The target is a lysozyme from Gammaproteobacteria, possibly one domain of a larger protein. Lysozymes cleave the peptidoglycan of bacterial cell walls.

Target sequence: MQISEKGLKKLKIYEGCSLTAYLCPARVWTIGYGHTRGVKPGDAITDEQATQFLLEDLAPVYLTIESNVKVPLTQGQFDALCSFIFNCGAGAFVRSTLLKKLNACDYKGAANEFMRWNQAGGRILPGLDARRASERTMFLS

The binder is a nanobody, starting from: QVQLQESGGGLVQAGGSLRLSCAVSGITISGYIMYWYRQAPGKQRELVAIITRGDKALYADSAKGRFTISRDNTKNTVYLQMDNLKPEDTAVYYCNALYLLKSYWGQGTQVTVSS

Backbone model:
Amino acid sequence: MQISEKGLKKLKIYEGCSLTAYLCPARVWTIGYGHTRGVKPGDAITDEQATQFLLEDLAPVYLTIESNVKVPLTQGQFDALCSFIFNCGAGAFVRSTLLKKLNACDYKGAANEFMRWNQAGGRILPGLDARRASERTMFLS
Amino acid sequence: QVQLQESGGGLVQAGGSLRLSCAVSGITISGYIMYWYRQAPGKQRELVAIITRGDKALYADSAKGRFTISRDNTKNTVYLQMDNLKPEDTAVYYCNALYLLKSYWGQGTQVTVSS
Repeated sequence: MQISEKGLKKLKIYEGCSLTAYLCPARVWTIGYGHTRGVKPGDAITDEQATQFLLEDLAPVYLTIESNVKVPLTQGQFDALCSFIFNCGAGAFVRSTLLKKLNACDYKGAANEFMRWNQAGGRILPGLDARRASERTMFLS
Repeated sequence: QVQLQESGGGLVQAGGSLRLSCAVSGITISGYIMYWYRQAPGKQRELVAIITRGDKALYADSAKGRFTISRDNTKNTVYLQMDNLKPEDTAVYYCNALYLLKSYWGQGTQVTVSS
């Protein structure tokens, strides 16, 4: 599977985009929708290039899903997992109760697990709540 | 018109090798993310290998260490070298090209691995 147009549009909303290179808080040169490989100070890209980098950066996410999800997925479920893993990381997903419930064919239980991933730095963030709710809705669609 | 034509499939004994080719016309593959998928009878199509525009190759667990994806931009062709083939590798293999949200698929080539 690959992310759908609907899924990609939603992911772009939550990731934000910079068409010029910037130094992220972790001191890594970053461009587009969080792309880091090969980025140098002063780099500039187009919207099309930013989208293509995002699609390339989704390749490891697809393989994480392929390797770890043992049950059938709808397109909406796949898109939601893409957005979740891109944001939270493959390691977090692999260890998650979300994945456990999903592989036990508990799709509703897995959908509800999205809502637990709403914190950064020990604080609940309303932006993460909104994103997790959107991903849950996409997963259940 | 964009066309992706897979070739190089066939019957091979377990432990053998095949090299699949995907000849592409109508687009220049250097700007595309290129994929190999496969579909065994009665199963869903599954991802096998990915090569990015920067030639970073990624593999499904079932393919790691045995399969190699590559591209030749001068021939506008993507390859899948398949070594140490197993009966579970029996499938129709599909090439796929992706740019932005434009996705093009080949017709597939049959690979059959006998025990």

The site is mostly helical, covering target E5, L8 and the stretch from E48 to S67, with loop residues such as Q2, H35 and R37 nearby. Numbering is sequential along each chain, not an antibody scheme. Every structure and outcome here is a computed prediction, not a laboratory measurement. Each mutant edits the reference, the best binder so far.

## Mutant 1: L101P

Would L101P count as affinity maturation? No, predicted affinity erodes sharply. Binder L101, in CDR3, rests against target E5 and L8, but with proline no reliable binding arrangement emerges. Proline probably both removes the leucine's greasy reach and constrains the loop.

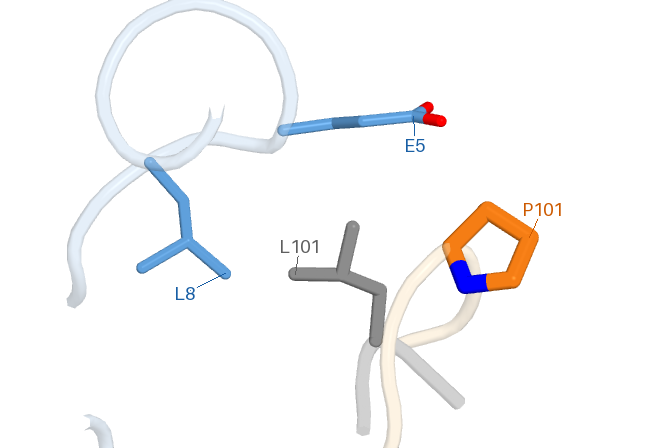
L101P near target E5 and L8, with the old side chain gray, the new one orange and target residues blue. These views use one predicted model apiece and draw its polar contacts as dashes; the text follows the consensus of the predictions, so the two can differ.

## Mutant 2: L100I

Is L100I harmful or helpful? Harmful, the prediction suggests. Either residue at this CDR3 position touches target E48 and T51 and makes a backbone hydrogen bond to target Q52. The contacts do not explain the loss, though isoleucine's branch near the backbone may fit less comfortably.

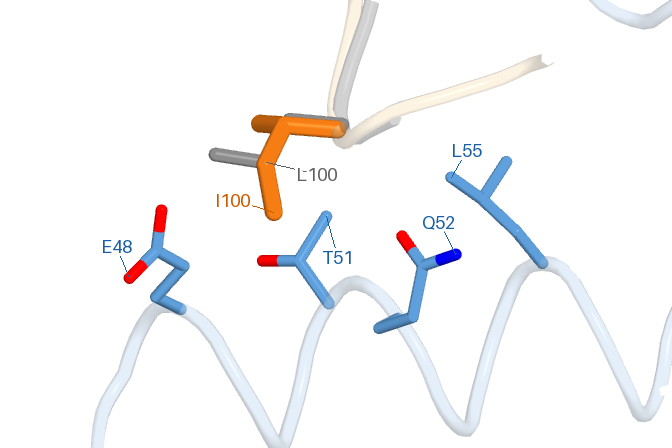
L100I with target E48, T51, Q52 and L55.

## Mutant 3: Y32M/S103G

Would Y32M/S103G outcompete the reference? No, it is expected to lose. In CDR1, methionine only grazes target Q52, as tyrosine does. In CDR3, glycine gives up serine's faint contact with target Q2. Meanwhile, target Q52 gains a backbone hydrogen bond from binder G31 and loses contact with binder R53. Neither edit can be blamed individually.

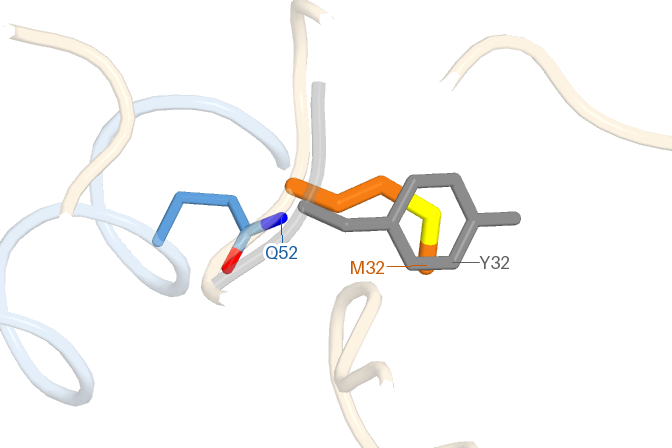
Y32M beside target Q52.

## Mutant 4: Y35K

Does Y35K mature affinity? No, modelled affinity falls. Binder Y35, in CDR1, lies against target Q2 and Y62, whereas the lysine mutant cannot be placed with confidence. A flexible, charged chain is probably a poor substitute for a broad aromatic ring here.

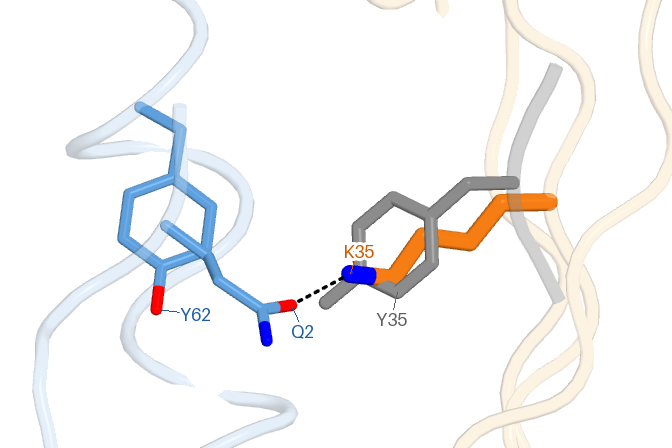
Y35K with target Q2 and Y62.

## Mutant 5: I33V

Does I33V help or harm? Neither, by the prediction, so the reference stays. Binder I33, in CDR1, touches target Q52, L55 and E56, while the shorter valine retains only E56. Nearby contacts reshuffle, with binder Y32 settling against target Q52, which may compensate.

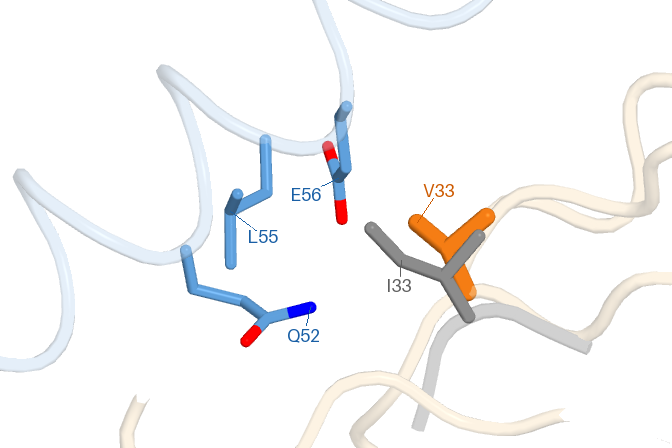
I33V with target Q52, L55 and E56.

## Mutant 6: Y99R

Would Y99R beat the reference to the target? Plausibly not; they are predicted to be evenly matched. Binder Y99, in CDR3, hydrogen-bonds to target E48 and leans on target Q52. Arginine loses the bond and only brushes Q52, suggesting that these tyrosine contacts are dispensable. The edit is not kept.

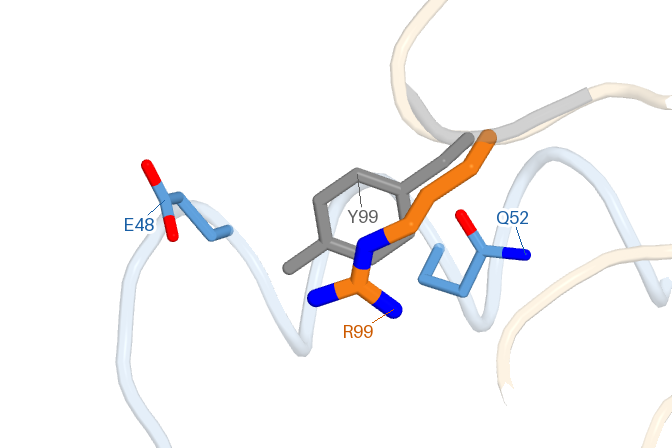
Y99R with target E48 and Q52.

## Mutant 7: K56R

Is K56R an affinity-maturing edit? Yes, predicted affinity rises greatly, and this mutant becomes the reference. Both residues at this CDR2 position lie against target R37 despite sharing its positive charge. Arginine's flat guanidinium group can stack with another, which may explain the preference.

Elsewhere, binder G31 gains a backbone hydrogen bond to target Q52, binder L47 reaches target Y62, and binder R53 shifts from target Q52 to F53. Binder Y37 loses its hydrogen bond to the backbone of target M1.

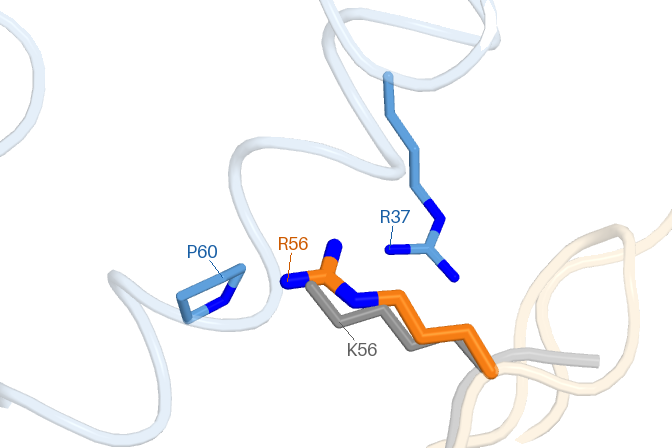
K56R with target R37 and P60.

## Mutant 8: R56E/Y99R

Is R56E/Y99R helpful or harmful? Very harmful, according to the prediction. The new glutamate forms a salt bridge with target R37, and binder R99 touches target Q52 as the tyrosine does. However, binder G31 loses its bond to target Q52, and binder R53 leaves target F53. Since Y99R alone is neutral on the earlier reference, suspicion falls on R56E, though it is not isolated.

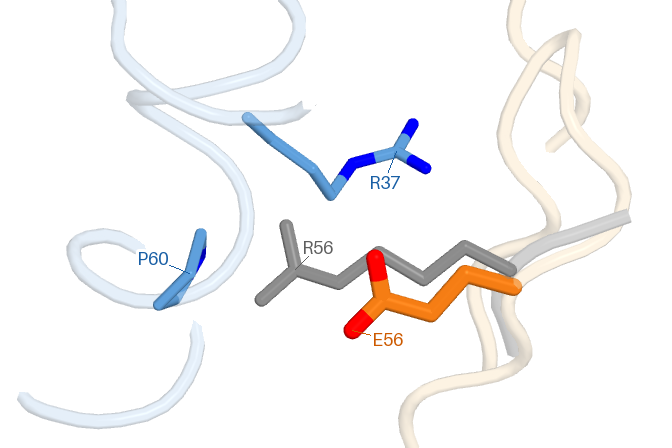
R56E with target R37 and P60.

## Mutant 9: R56P

Would R56P outcompete the reference? No, it is predicted to lose. Arginine lies against target R37, but proline hardly reaches it. Removing the like charge brings no net benefit, perhaps because the long side chain's contact is worth more than any repulsion costs.

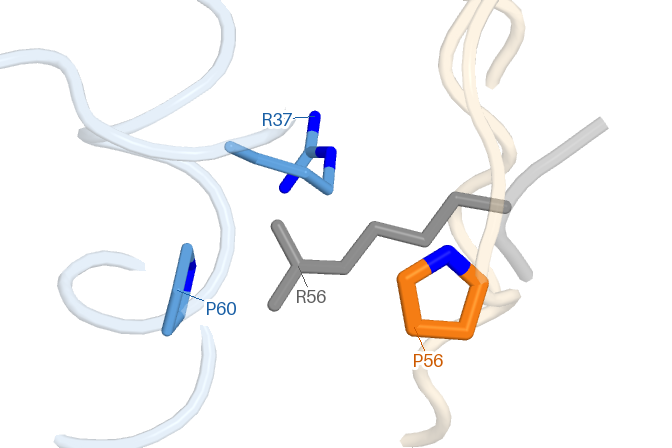
R56P with target R37 and P60.

## Mutant 10: R53K

Would R53K mature affinity? No, it erodes computed affinity. Binder R53, in CDR2, presses against target F53 and E56 and forms a salt bridge with the latter. Lysine retains only a slight touch on that glutamate. Charge alone seems insufficient without arginine's reach and broad tip.

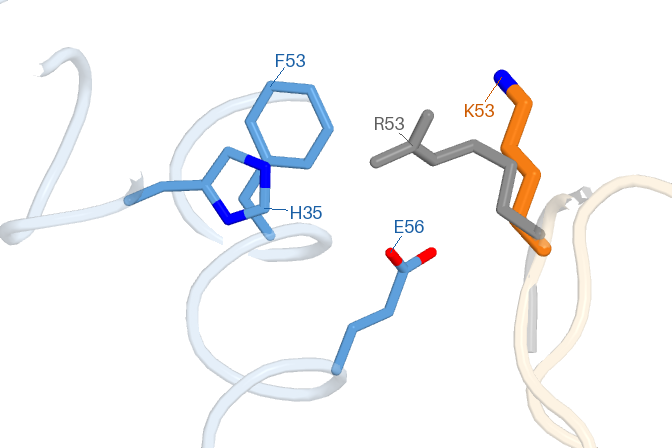
R53K with target H35, F53 and E56.

## Mutant 11: I33P

Does I33P harm or help? It is predicted to do severe harm. Isoleucine now contacts target L55 and E56, while proline merely skims target Q52. Binder G31, Y35 and L58 also lose contacts, although others appear. Given valine's earlier tolerance, proline probably disturbs the backbone as well as removing bulk.

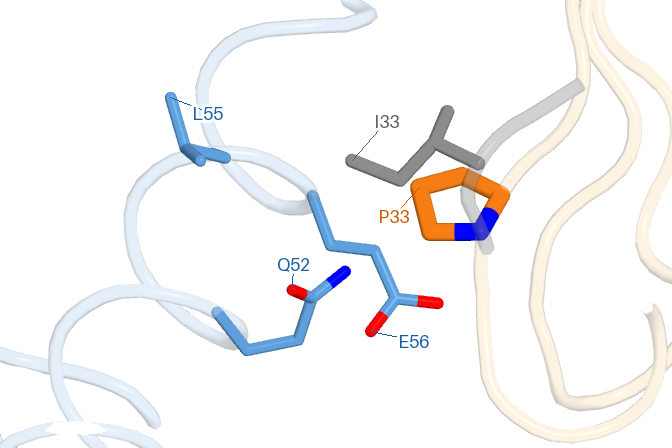
I33P with target Q52, L55 and E56.

## Mutant 12: G31T/R56E

Would G31T/R56E win against the reference? No, it is expected to lose badly. Threonine in CDR1 gives up glycine's backbone hydrogen bond to target Q52. The new glutamate touches target R37 and forms a salt bridge, yet binder L47 loses target Y62 and E66. The edits cannot be separated, but both R56E mutants fare poorly despite the charge pairing.

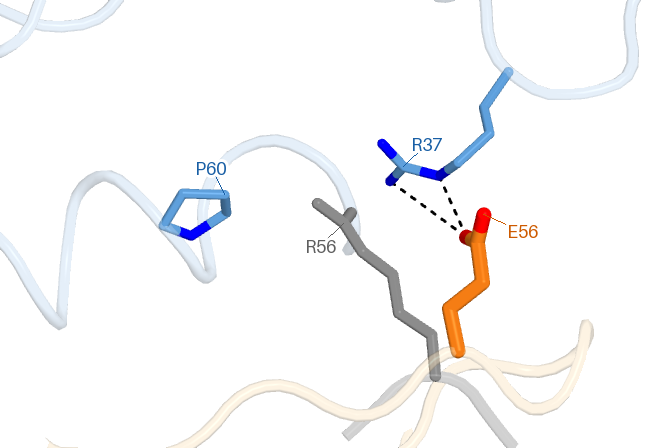
R56E with target R37 and P60.

## Mutant 13: T52I/G54E

Does T52I/G54E count as affinity maturation? Yes, predicted affinity improves, and both CDR2 edits join the reference. Isoleucine meets target E56 as threonine does, perhaps offering more nonpolar surface to that side chain's stem. Binder position 54 makes no lasting contact before or after. Binder Y37 regains its bond to the backbone of target M1, but neither edit can claim the gain alone.

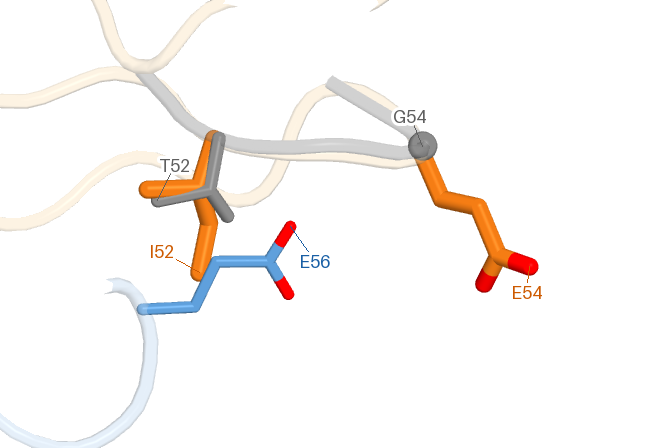
T52I/G54E with target E56.

## Mutant 14: L98K

Is L98K harmful or helpful? Helpful, by the prediction, so it is carried forward. At this CDR3 position, leucine now only brushes target Q2 and Q52, and lysine does the same. The contacts leave the gain unexplained, although a positive charge might suit this glutamate-rich site.

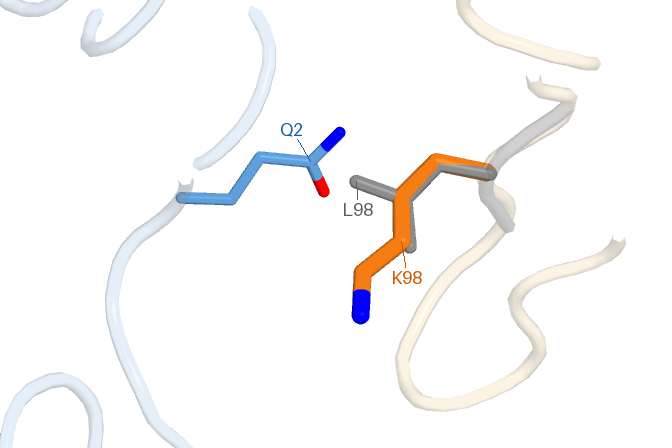
L98K beside target Q2.

## Mutant 15: Y35G

Would Y35G outcompete the reference? No, it is modelled as the weaker binder. Glycine abandons the ring's contacts with target Q2 and Y62. Binder Y37 loses its hydrogen bond to target Q2, and binder L47 loses both target Y62 and a backbone bond to target E66. New bonds from binder D61 and Y99 apparently do not compensate. As with Y35K, the missing ring is the likely cause.

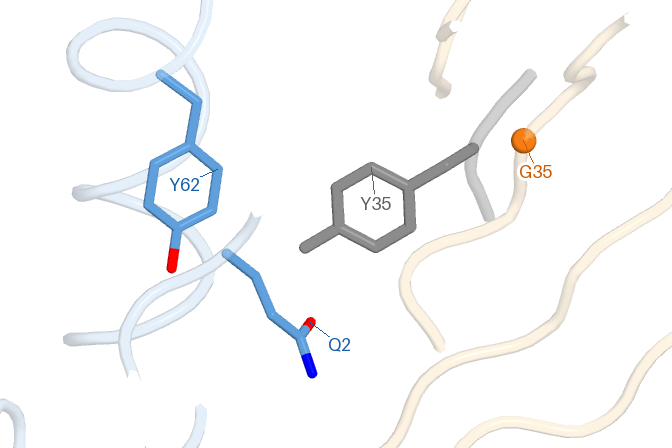
Y35G with target Q2 and Y62.

## What the target wants

The best design carries T52I/G54E/K56R/L98K. Its modelled interface is confident, and it is predicted to bind far better than the starting nanobody.

Final sequence: QVQLQESGGGLVQAGGSLRLSCAVSGITISGYIMYWYRQAPGKQRELVAIIIREDRALYADSAKGRFTISRDNTKNTVYLQMDNLKPEDTAVYYCNAKYLLKSYWGQGTQVTVSS

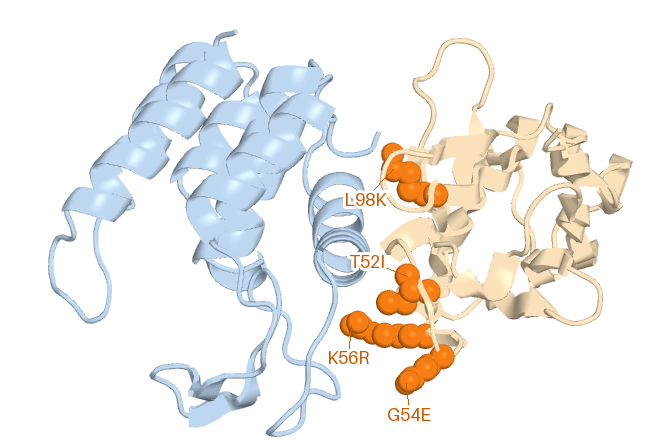
The final complex, with the target pale blue, the binder pale orange and side chains that differ from the start shown as orange spheres.

The predictions favor two CDR2 arginines: binder R53 against target H35, F53 and E56, and binder R56 alongside target R37. They also favor an aromatic ring at binder 35 against target Q2 and Y62, isoleucine or valine at binder 33 beside target E56, and leucines at binder 100 and 101 against the target helices bearing Q52 and E5. Binder T52I/G54E is favored as a pair and K98 on its own, while binder 99 tolerates tyrosine or arginine.

Binder L47, I50 and L58 cover the nonpolar patch around target A59, Y62 and L63, and binder Y37 and N96 hydrogen-bond to target Q2, though none of these is tested by an edit.

The predictions argue against proline at binder 33, 56 or 101, removing the ring at 35, and even the conservative R53K and L100I. They also discourage trading binder R56 for glutamate just to pair charges with target R37, where side-chain shape appears to matter more.